The target is a DUF1722 domain-containing protein from Bacilli: MKISHLTQTHWASYKYLVMAHSQVEYNYIRKLFKGNEWSPLKETSYQAALTRALNTPPTIGSLTNAYQHIWGYFKHVATSSEKALFQDYLGHLTLTEDLVRPFLSQLTITYQVPYLLKTKLLFD

The starting design is a 64-residue minibinder: QKMTPKQRKMFIYMAKRLYEDYLKAKKDNKDEGDEALDDFKSFLAVFGDEDGDVVEEVIELLLQ

In silico complex, binder last:
Amino acid sequence: MKISHLTQTHWASYKYLVMAHSQVEYNYIRKLFKGNEWSPLKETSYQAALTRALNTPPTIGSLTNAYQHIWGYFKHVATSSEKALFQDYLGHLTLTEDLVRPFLSQLTITYQVPYLLKTKLLFD
Amino acid sequence: QKMTPKQRKMFIYMAKRLYEDYLKAKKDNKDEGDEALDDFKSFLAVFGDEDGDVVEEVIELLLQ
Repeated sequence: MKISHLTQTHWASYKYLVMAHSQVEYNYIRKLFKGNEWSPLKETSYQAALTRALNTPPTIGSLTNAYQHIWGYFKHVATSSEKALFQDYLGHLTLTEDLVRPFLSQLTITYQVPYLLKTKLLFD
Repeated sequence: QKMTPKQRKMFIYMAKRLYEDYLKAKKDNKDEGDEALDDFKSFLAVFGDEDGDVVEEVIELLLQ
């Protein structure tokens, strides 16, 4: 059975949130989606992997990785000031002080990026 | 959901950049290439059939 549009868009919306929580589960889910084939067993595995990821506390490393991936969508359109702000906010990232997330949310709105407007890491 | 003209222009630009990133990544590392391709497919899959003309425009630009 082919992967439905609904299933693909559900994963697309969660991929950066999962990446922020667990690189292991992110990679596992990527493998589930290879081959464009879906099954009840894959659906069960997918939901279990989402749960395991969200129960894994994020680290500064995993958050940085997710934010760098999202930044990739902006790096070719961003102004010099926006690039400098991203680097500054990323350099000061802690688990309790995160200026990167609201900055990337604002850039998504500013540049009207439909794909990122639905991403759970930025717009839960 | 129907895109505004501004969103359409940005979508096409970002799709082209993601595809170019994929072409670069696959030369360096298979897993990085696979991840970049997954990102490209996920980006395109966000839009349903009602945005199919935008997806076709991106494909035409990439075939140039």

The binder meets the site with two helices. The first lies along target residues Tyr73, His76, Val77 and the stretch from Tyr111 to Pro114. The second faces the target's positively charged Lys15, Arg30 and Lys34, along with Tyr26 and Tyr115. All structures and outcomes here are computed, and none has been confirmed by experiment. Each trial changes the best design so far, called the incumbent.

Problem: Binder Tyr13, on the first helix, rests against target His76 and Val77. What does Tyr13Leu do?

Solution: It ranks about the same, so the incumbent stays. The model cannot place this variant reliably, leaving its contacts unknown.

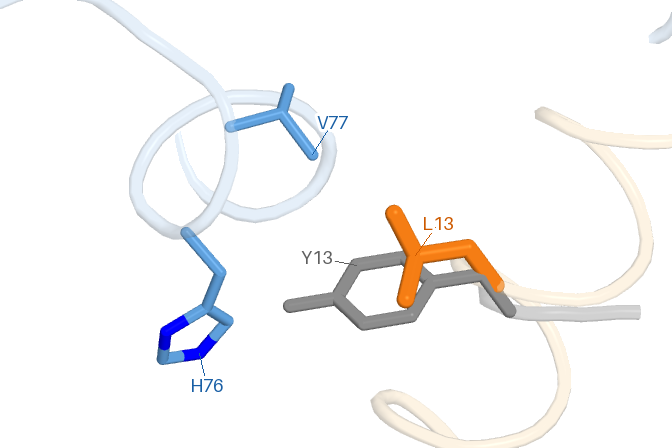
Tyr13Leu beside target His76 and Val77, with the old side chain gray, the new one orange and target residues blue. These views use one predicted model apiece and draw its polar contacts as dashes; the text counts only contacts that most of the models share.

Problem: What if the same tyrosine is cut back from target His76 and Val77 to a methyl group, with Tyr13Ala?

Solution: Predicted binding is stronger, and this becomes the incumbent. Ala13 makes no lasting target contact, while binder Asp38 switches its salt bridge from target Arg30 to Lys15. Removing bulk may let the binder settle differently.

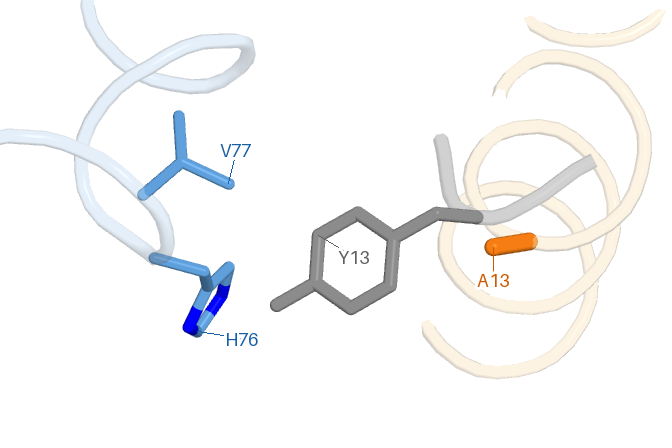
Tyr13Ala with target His76 and Val77.

Problem: Binder Asp38, on the second helix, now pairs with target Lys15, hydrogen-bonds to Trp11 and touches Arg30. How does Asp38Leu fare?

Solution: It ranks far worse and yields no dependable structure. Leucine's side chain offers neither charge nor hydrogen bonds, which probably suits this basic patch poorly.

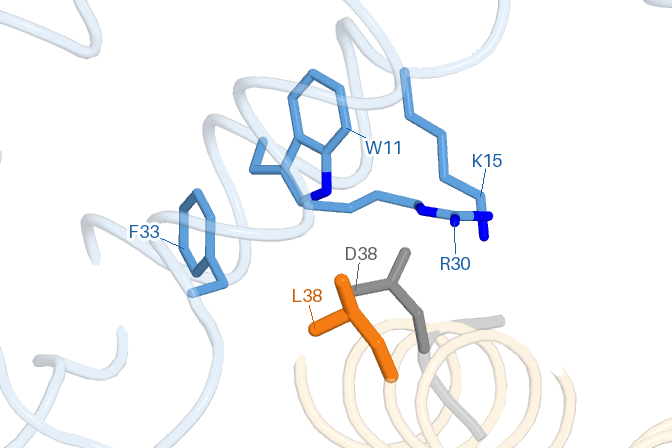
Asp38Leu with target Trp11, Lys15, Arg30 and Phe33.

Problem: Binder Phe47, on the second helix, has a backbone hydrogen bond with target His5. What follows from Phe47Tyr?

Solution: Predicted binding is weaker. Tyr47 lies against target Pro114 and Tyr115, but binder Asp38 loses its bonds to target Trp11 and Lys15. Accommodating the hydroxyl may shift the helix unfavorably.

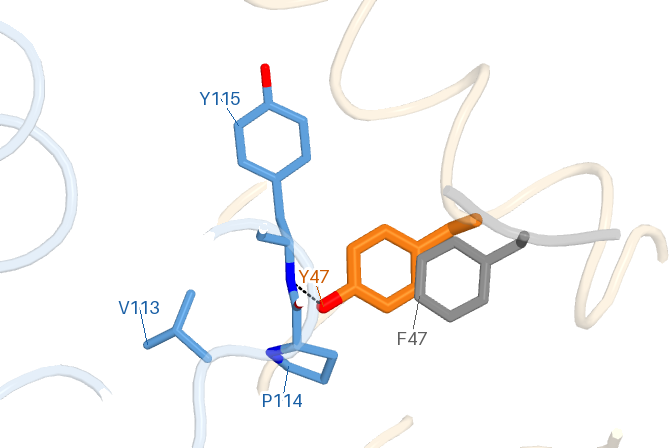
Phe47Tyr with target Val113, Pro114 and Tyr115.

Problem: Starting again from Phe47 and its backbone bond to target His5, what about Phe47Leu?

Solution: The design ranks far better and becomes the incumbent. Leu47 only grazes target Pro114, but binder Met10 gains contact with target Val77 and Tyr111, and binder Phe11 with target Gln112. The smaller side chain plausibly lets the first helix seat more closely.

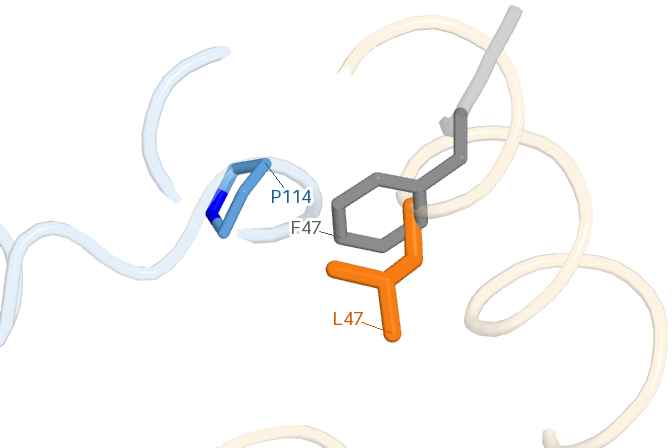
Phe47Leu near target Pro114, with the old binder superimposed on the new pose.

Problem: Binder Phe11, on the first helix, covers target Gln112, Val113 and Pro114. How does Phe11Met compare?

Solution: Predicted binding is essentially unchanged, and Phe11 stays. Met11 keeps contact with target Val113, while binder Gln7 engages target Gln112, perhaps compensating for the missing ring.

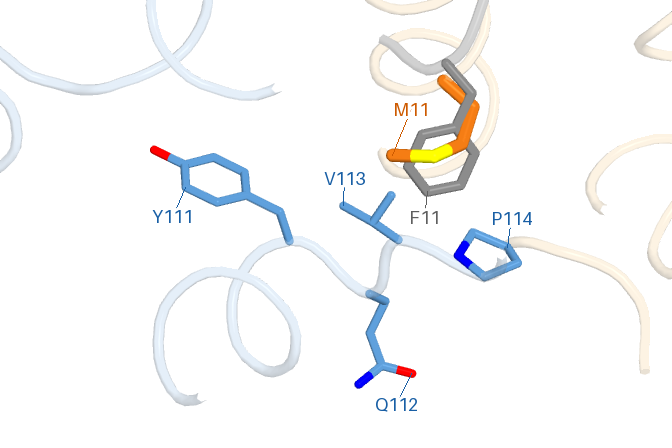
Phe11Met with the target stretch from Tyr111 to Pro114.

Problem: Binder Leu18, on the first helix, leans on target Tyr73. What happens with Leu18Phe?

Solution: By the model, the design is far less likely to bind. No reliable pose emerges, so crowding of target Tyr73 by the larger ring is only a possible explanation.

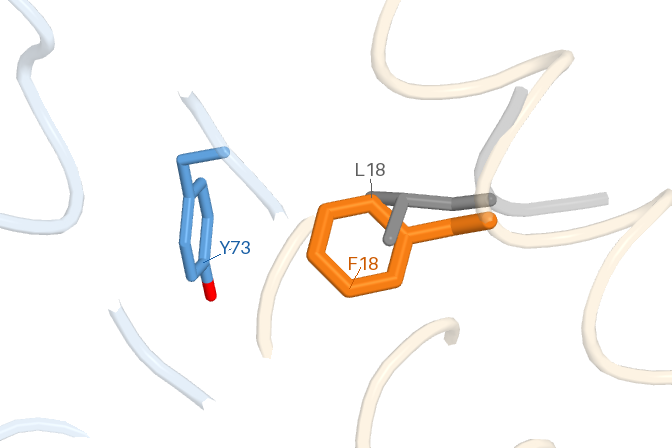
Leu18Phe beside target Tyr73.

Problem: Binder Asp34, on the second helix, just brushes target Arg30 and Lys34. What does the longer reach of Asp34Glu change?

Solution: The ranking holds about level, and Asp34 stays. Glu34 forms a salt bridge with target Lys34, but such a pair may add little where water competes for both charges.

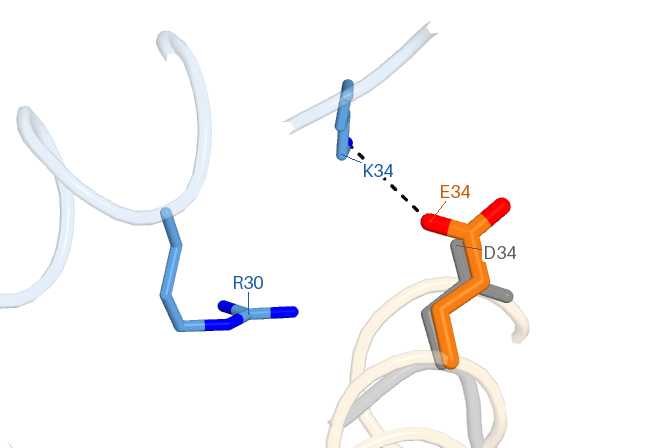
Asp34Glu with target Arg30 and Lys34.

Problem: Binder Phe43, on the second helix, sits against target Tyr73 and Tyr115. Where does Phe43Leu rank?

Solution: It ranks worse. Leu43 retains target Tyr115 but loses Tyr73, and binder Phe11 parts from target Gln112 and Val113. Leucine seems too small to span both tyrosines.

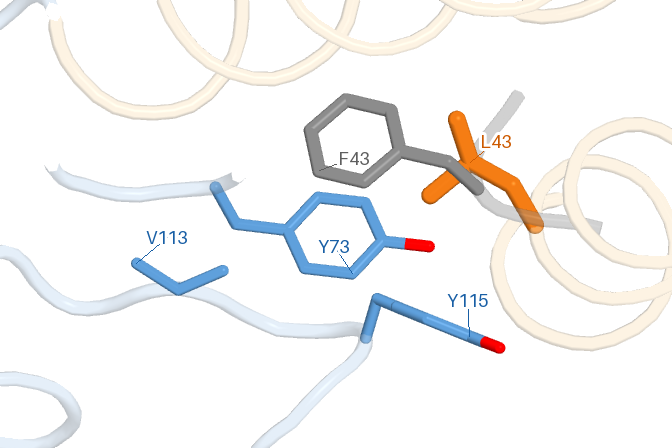
Phe43Leu with target Tyr73, Val113 and Tyr115.

Problem: Suppose the ring touching target Tyr73 and Tyr115 grows instead. What does Phe43Trp give?

Solution: Predicted binding is much weaker, and the binder's placement is uncertain. Together with the leucine result, this suggests a space that fits phenylalanine closely.

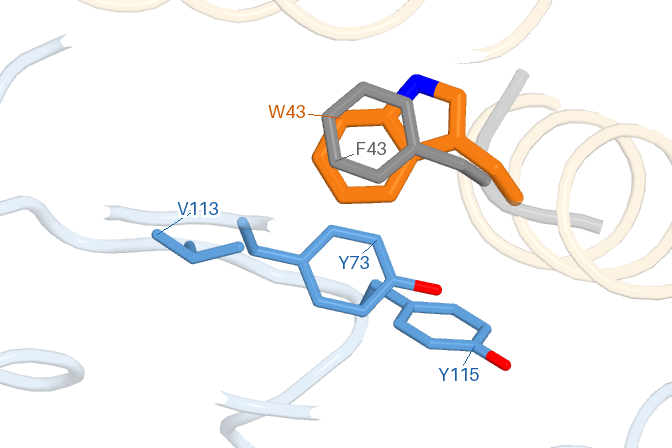
Phe43Trp with target Tyr73, Val113 and Tyr115.

Problem: In the incumbent, Arg17 on the first helix lies against target His76 and hydrogen-bonds to it. What is the effect of Arg17Gln?

Solution: The design is about as likely to bind, by the model, and Arg17 stays. Gln17 still touches target His76 without the hydrogen bond, so that bond appears to contribute little.

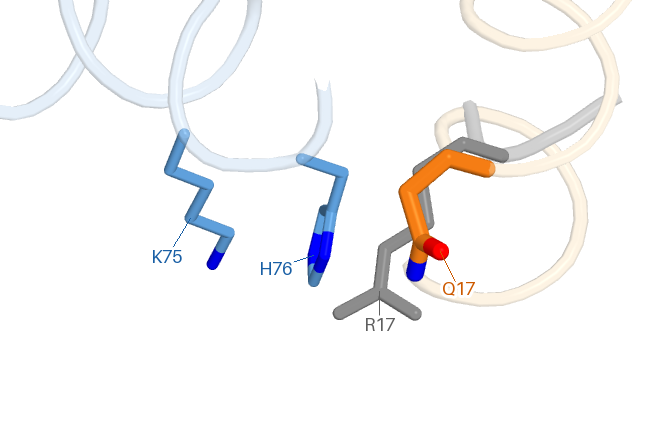
Arg17Gln with target Lys75 and His76.

Problem: Binder Glu35, on the second helix, hydrogen-bonds to target Tyr26 and lies against it and Arg30. How does Glu35Trp do?

Solution: It ranks far worse. Trp35 spreads over target Gln23, Tyr26, Arg30 and His69 and hydrogen-bonds to Asn27. Although new salt bridges form elsewhere, binder Asp31 and Asp39 lose theirs to target Arg30 and Lys15, respectively. The added surface apparently cannot repay the lost charge and rearranged pairing.

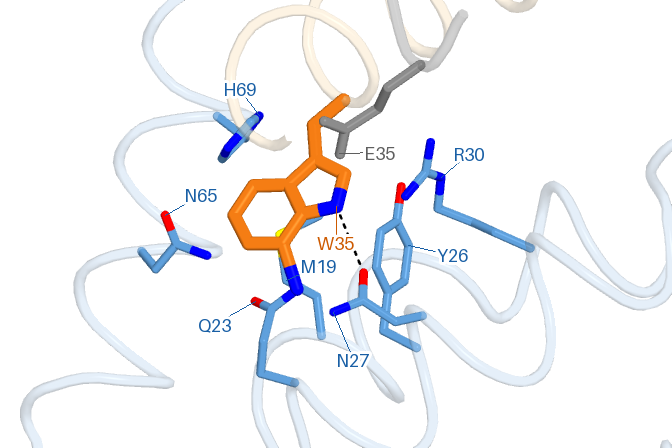
Glu35Trp with target residues including Gln23, Tyr26, Asn27, Arg30 and His69.

Problem: Return to binder Phe11, over target Gln112, Val113 and Pro114. What does a polar ring do there, in Phe11His?

Solution: Predicted binding is weaker. His11 hydrogen-bonds to the backbone of target Tyr111 and Gln112 and touches Pro114, but leaves Val113. Since methionine keeps that contact and ranks level, nonpolar cover of target Val113 may matter more than the new bonds.

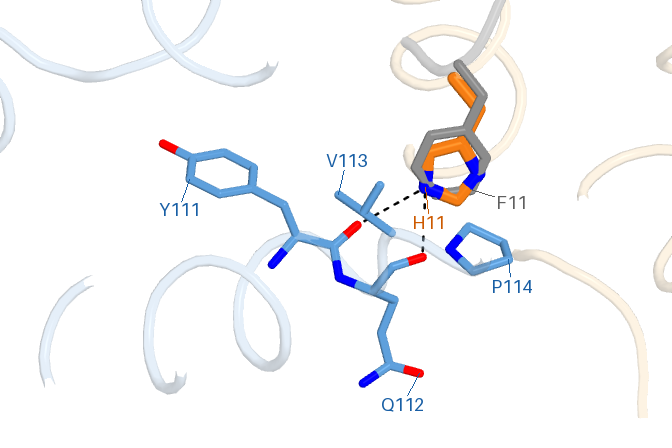
Phe11His with target Tyr111, Gln112, Val113 and Pro114.

Problem: Binder Arg17 meets target His76 through both close contact and a hydrogen bond. What comes of the nonpolar replacement Arg17Met?

Solution: The ranking hardly moves, and the incumbent stands. Like glutamine, methionine stays against target His76, suggesting that a long side chain suffices, charged or not.

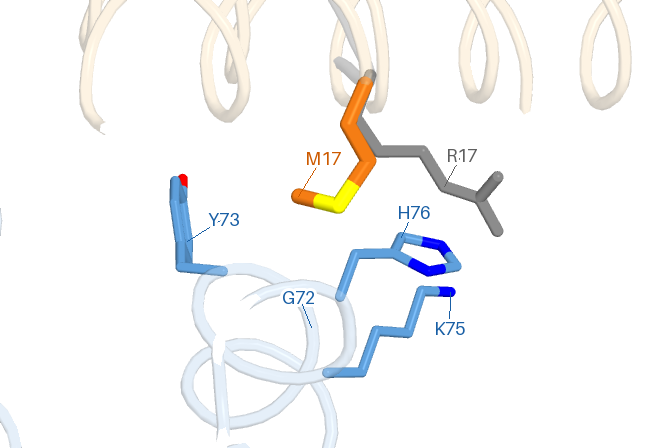
Arg17Met with target Gly72, Tyr73, Lys75 and His76.

Problem: Binder Asp39, on the second helix, forms a salt bridge with target Lys15. What results from Asp39Met?

Solution: The model finds the design much less likely to bind. Met39 reaches target His69 and Tyr73 instead, and binder Phe43 loses contact with target Tyr115. The salt bridge probably helps hold this helix in position.

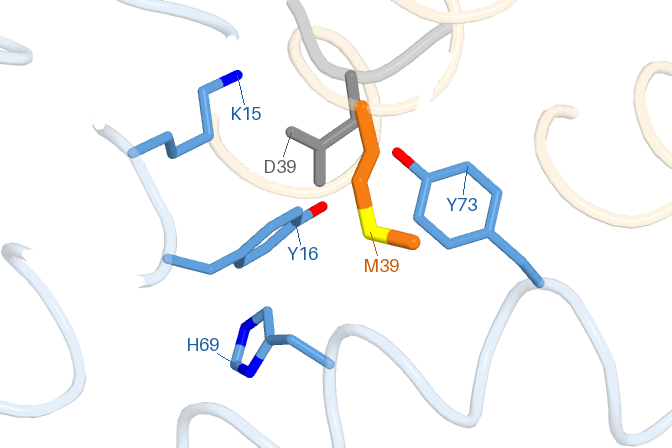
Asp39Met with target Lys15, Tyr16, His69 and Tyr73.

Problem: Binder Val46, on the second helix, nestles against target Pro114, Tyr115 and Lys118. What does the extra carbon of Val46Leu do?

Solution: Predicted binding is far weaker. Leu46 keeps target Tyr115 and Lys118, adding a backbone hydrogen bond with the latter, but leaves Pro114. Binder Met10 and Phe11 lose the contacts gained with Phe47Leu, as though the longer side chain pries the first helix away.

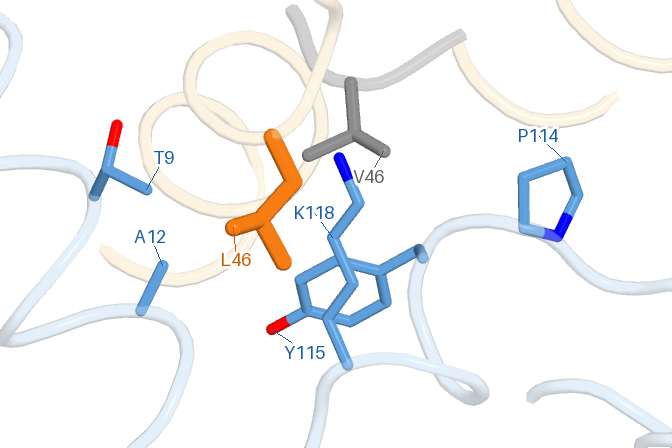
Val46Leu with target Thr9, Ala12, Pro114, Tyr115 and Lys118.

Problem: Binder Ser42, on the second helix, touches target Tyr115. How does Ser42Asp compare?

Solution: It ranks better and becomes the incumbent. Asp42 keeps target Tyr115, touches Ala12, hydrogen-bonds to Gln8 and forms a salt bridge with Lys15. The gain likely comes from adding complementary charge while preserving the existing contact.

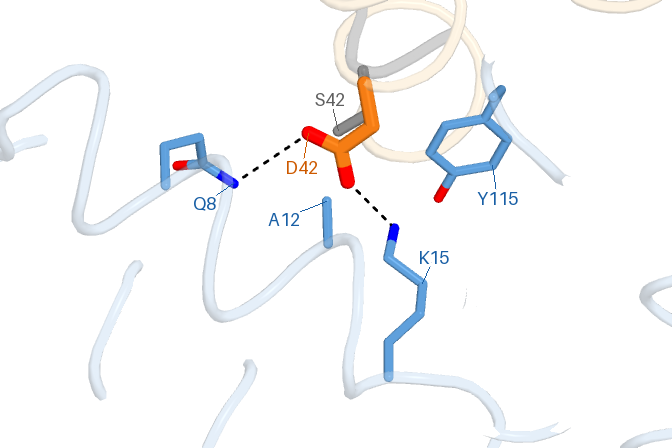
Ser42Asp with target Gln8, Ala12, Lys15 and Tyr115.

Problem: Binder Glu35 still hydrogen-bonds to target Tyr26 and rests against it and Arg30. What about a shorter, neutral side chain, Glu35Asn?

Solution: The design ranks far worse. Asn35 keeps the bond to target Tyr26 and contact with Arg30, while binder Asp42 loses its bond to target Gln8. These modest changes hardly explain so large a drop. Both replacements at this position remove a negative charge near target Arg30, which may be the common cause.

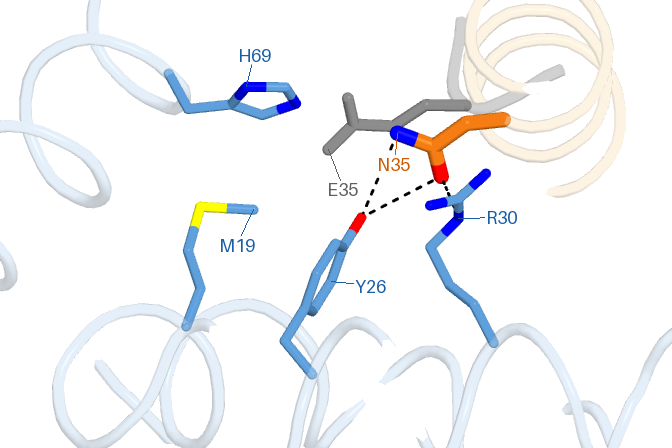
Glu35Asn with target Met19, Tyr26, Arg30 and His69.

The best design overall is Tyr13Ala/Ser42Asp/Phe47Leu, which ranks far better than the start and has a confidently predicted interface: QKMTPKQRKMFIAMAKRLYEDYLKAKKDNKDEGDEALDDFKDFLAVLGDEDGDVVEEVIELLLQ

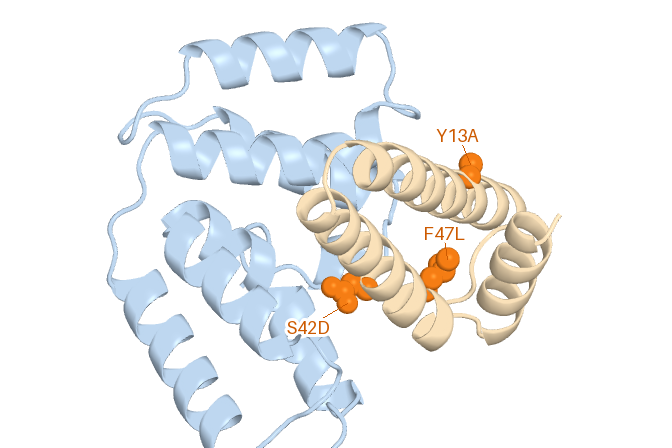
The final complex, with the target pale blue, the binder pale orange and the side chains that differ from the start as orange spheres.

The predictions favor a binder whose second helix presents acidic side chains to the target's basic patch: Glu35 by target Tyr26 and Arg30, and Asp39 and Asp42 at target Lys15. They also favor aspartate over leucine at binder position 38, although it has no steady target contact in the final design.

Beside these charges, the predictions favor nonpolar side chains of the appropriate size. Binder Phe43 spans target Tyr73 and Tyr115, binder Leu18 meets target Tyr73, and binder Val46 fits against target Pro114, Tyr115 and Lys118. Binder position 11 takes phenylalanine or methionine over target Val113. Alanine at binder position 13 and leucine at 47 rank above the original aromatic residues despite making little contact, while position 17 tolerates glutamine or methionine and position 34 either acid.

By the model, the changes to avoid in the binder are trading the acids at 35, 38 or 39 for neutral residues, enlarging 18, 43 or 46, shrinking 43, and placing a polar ring at 11 or 47.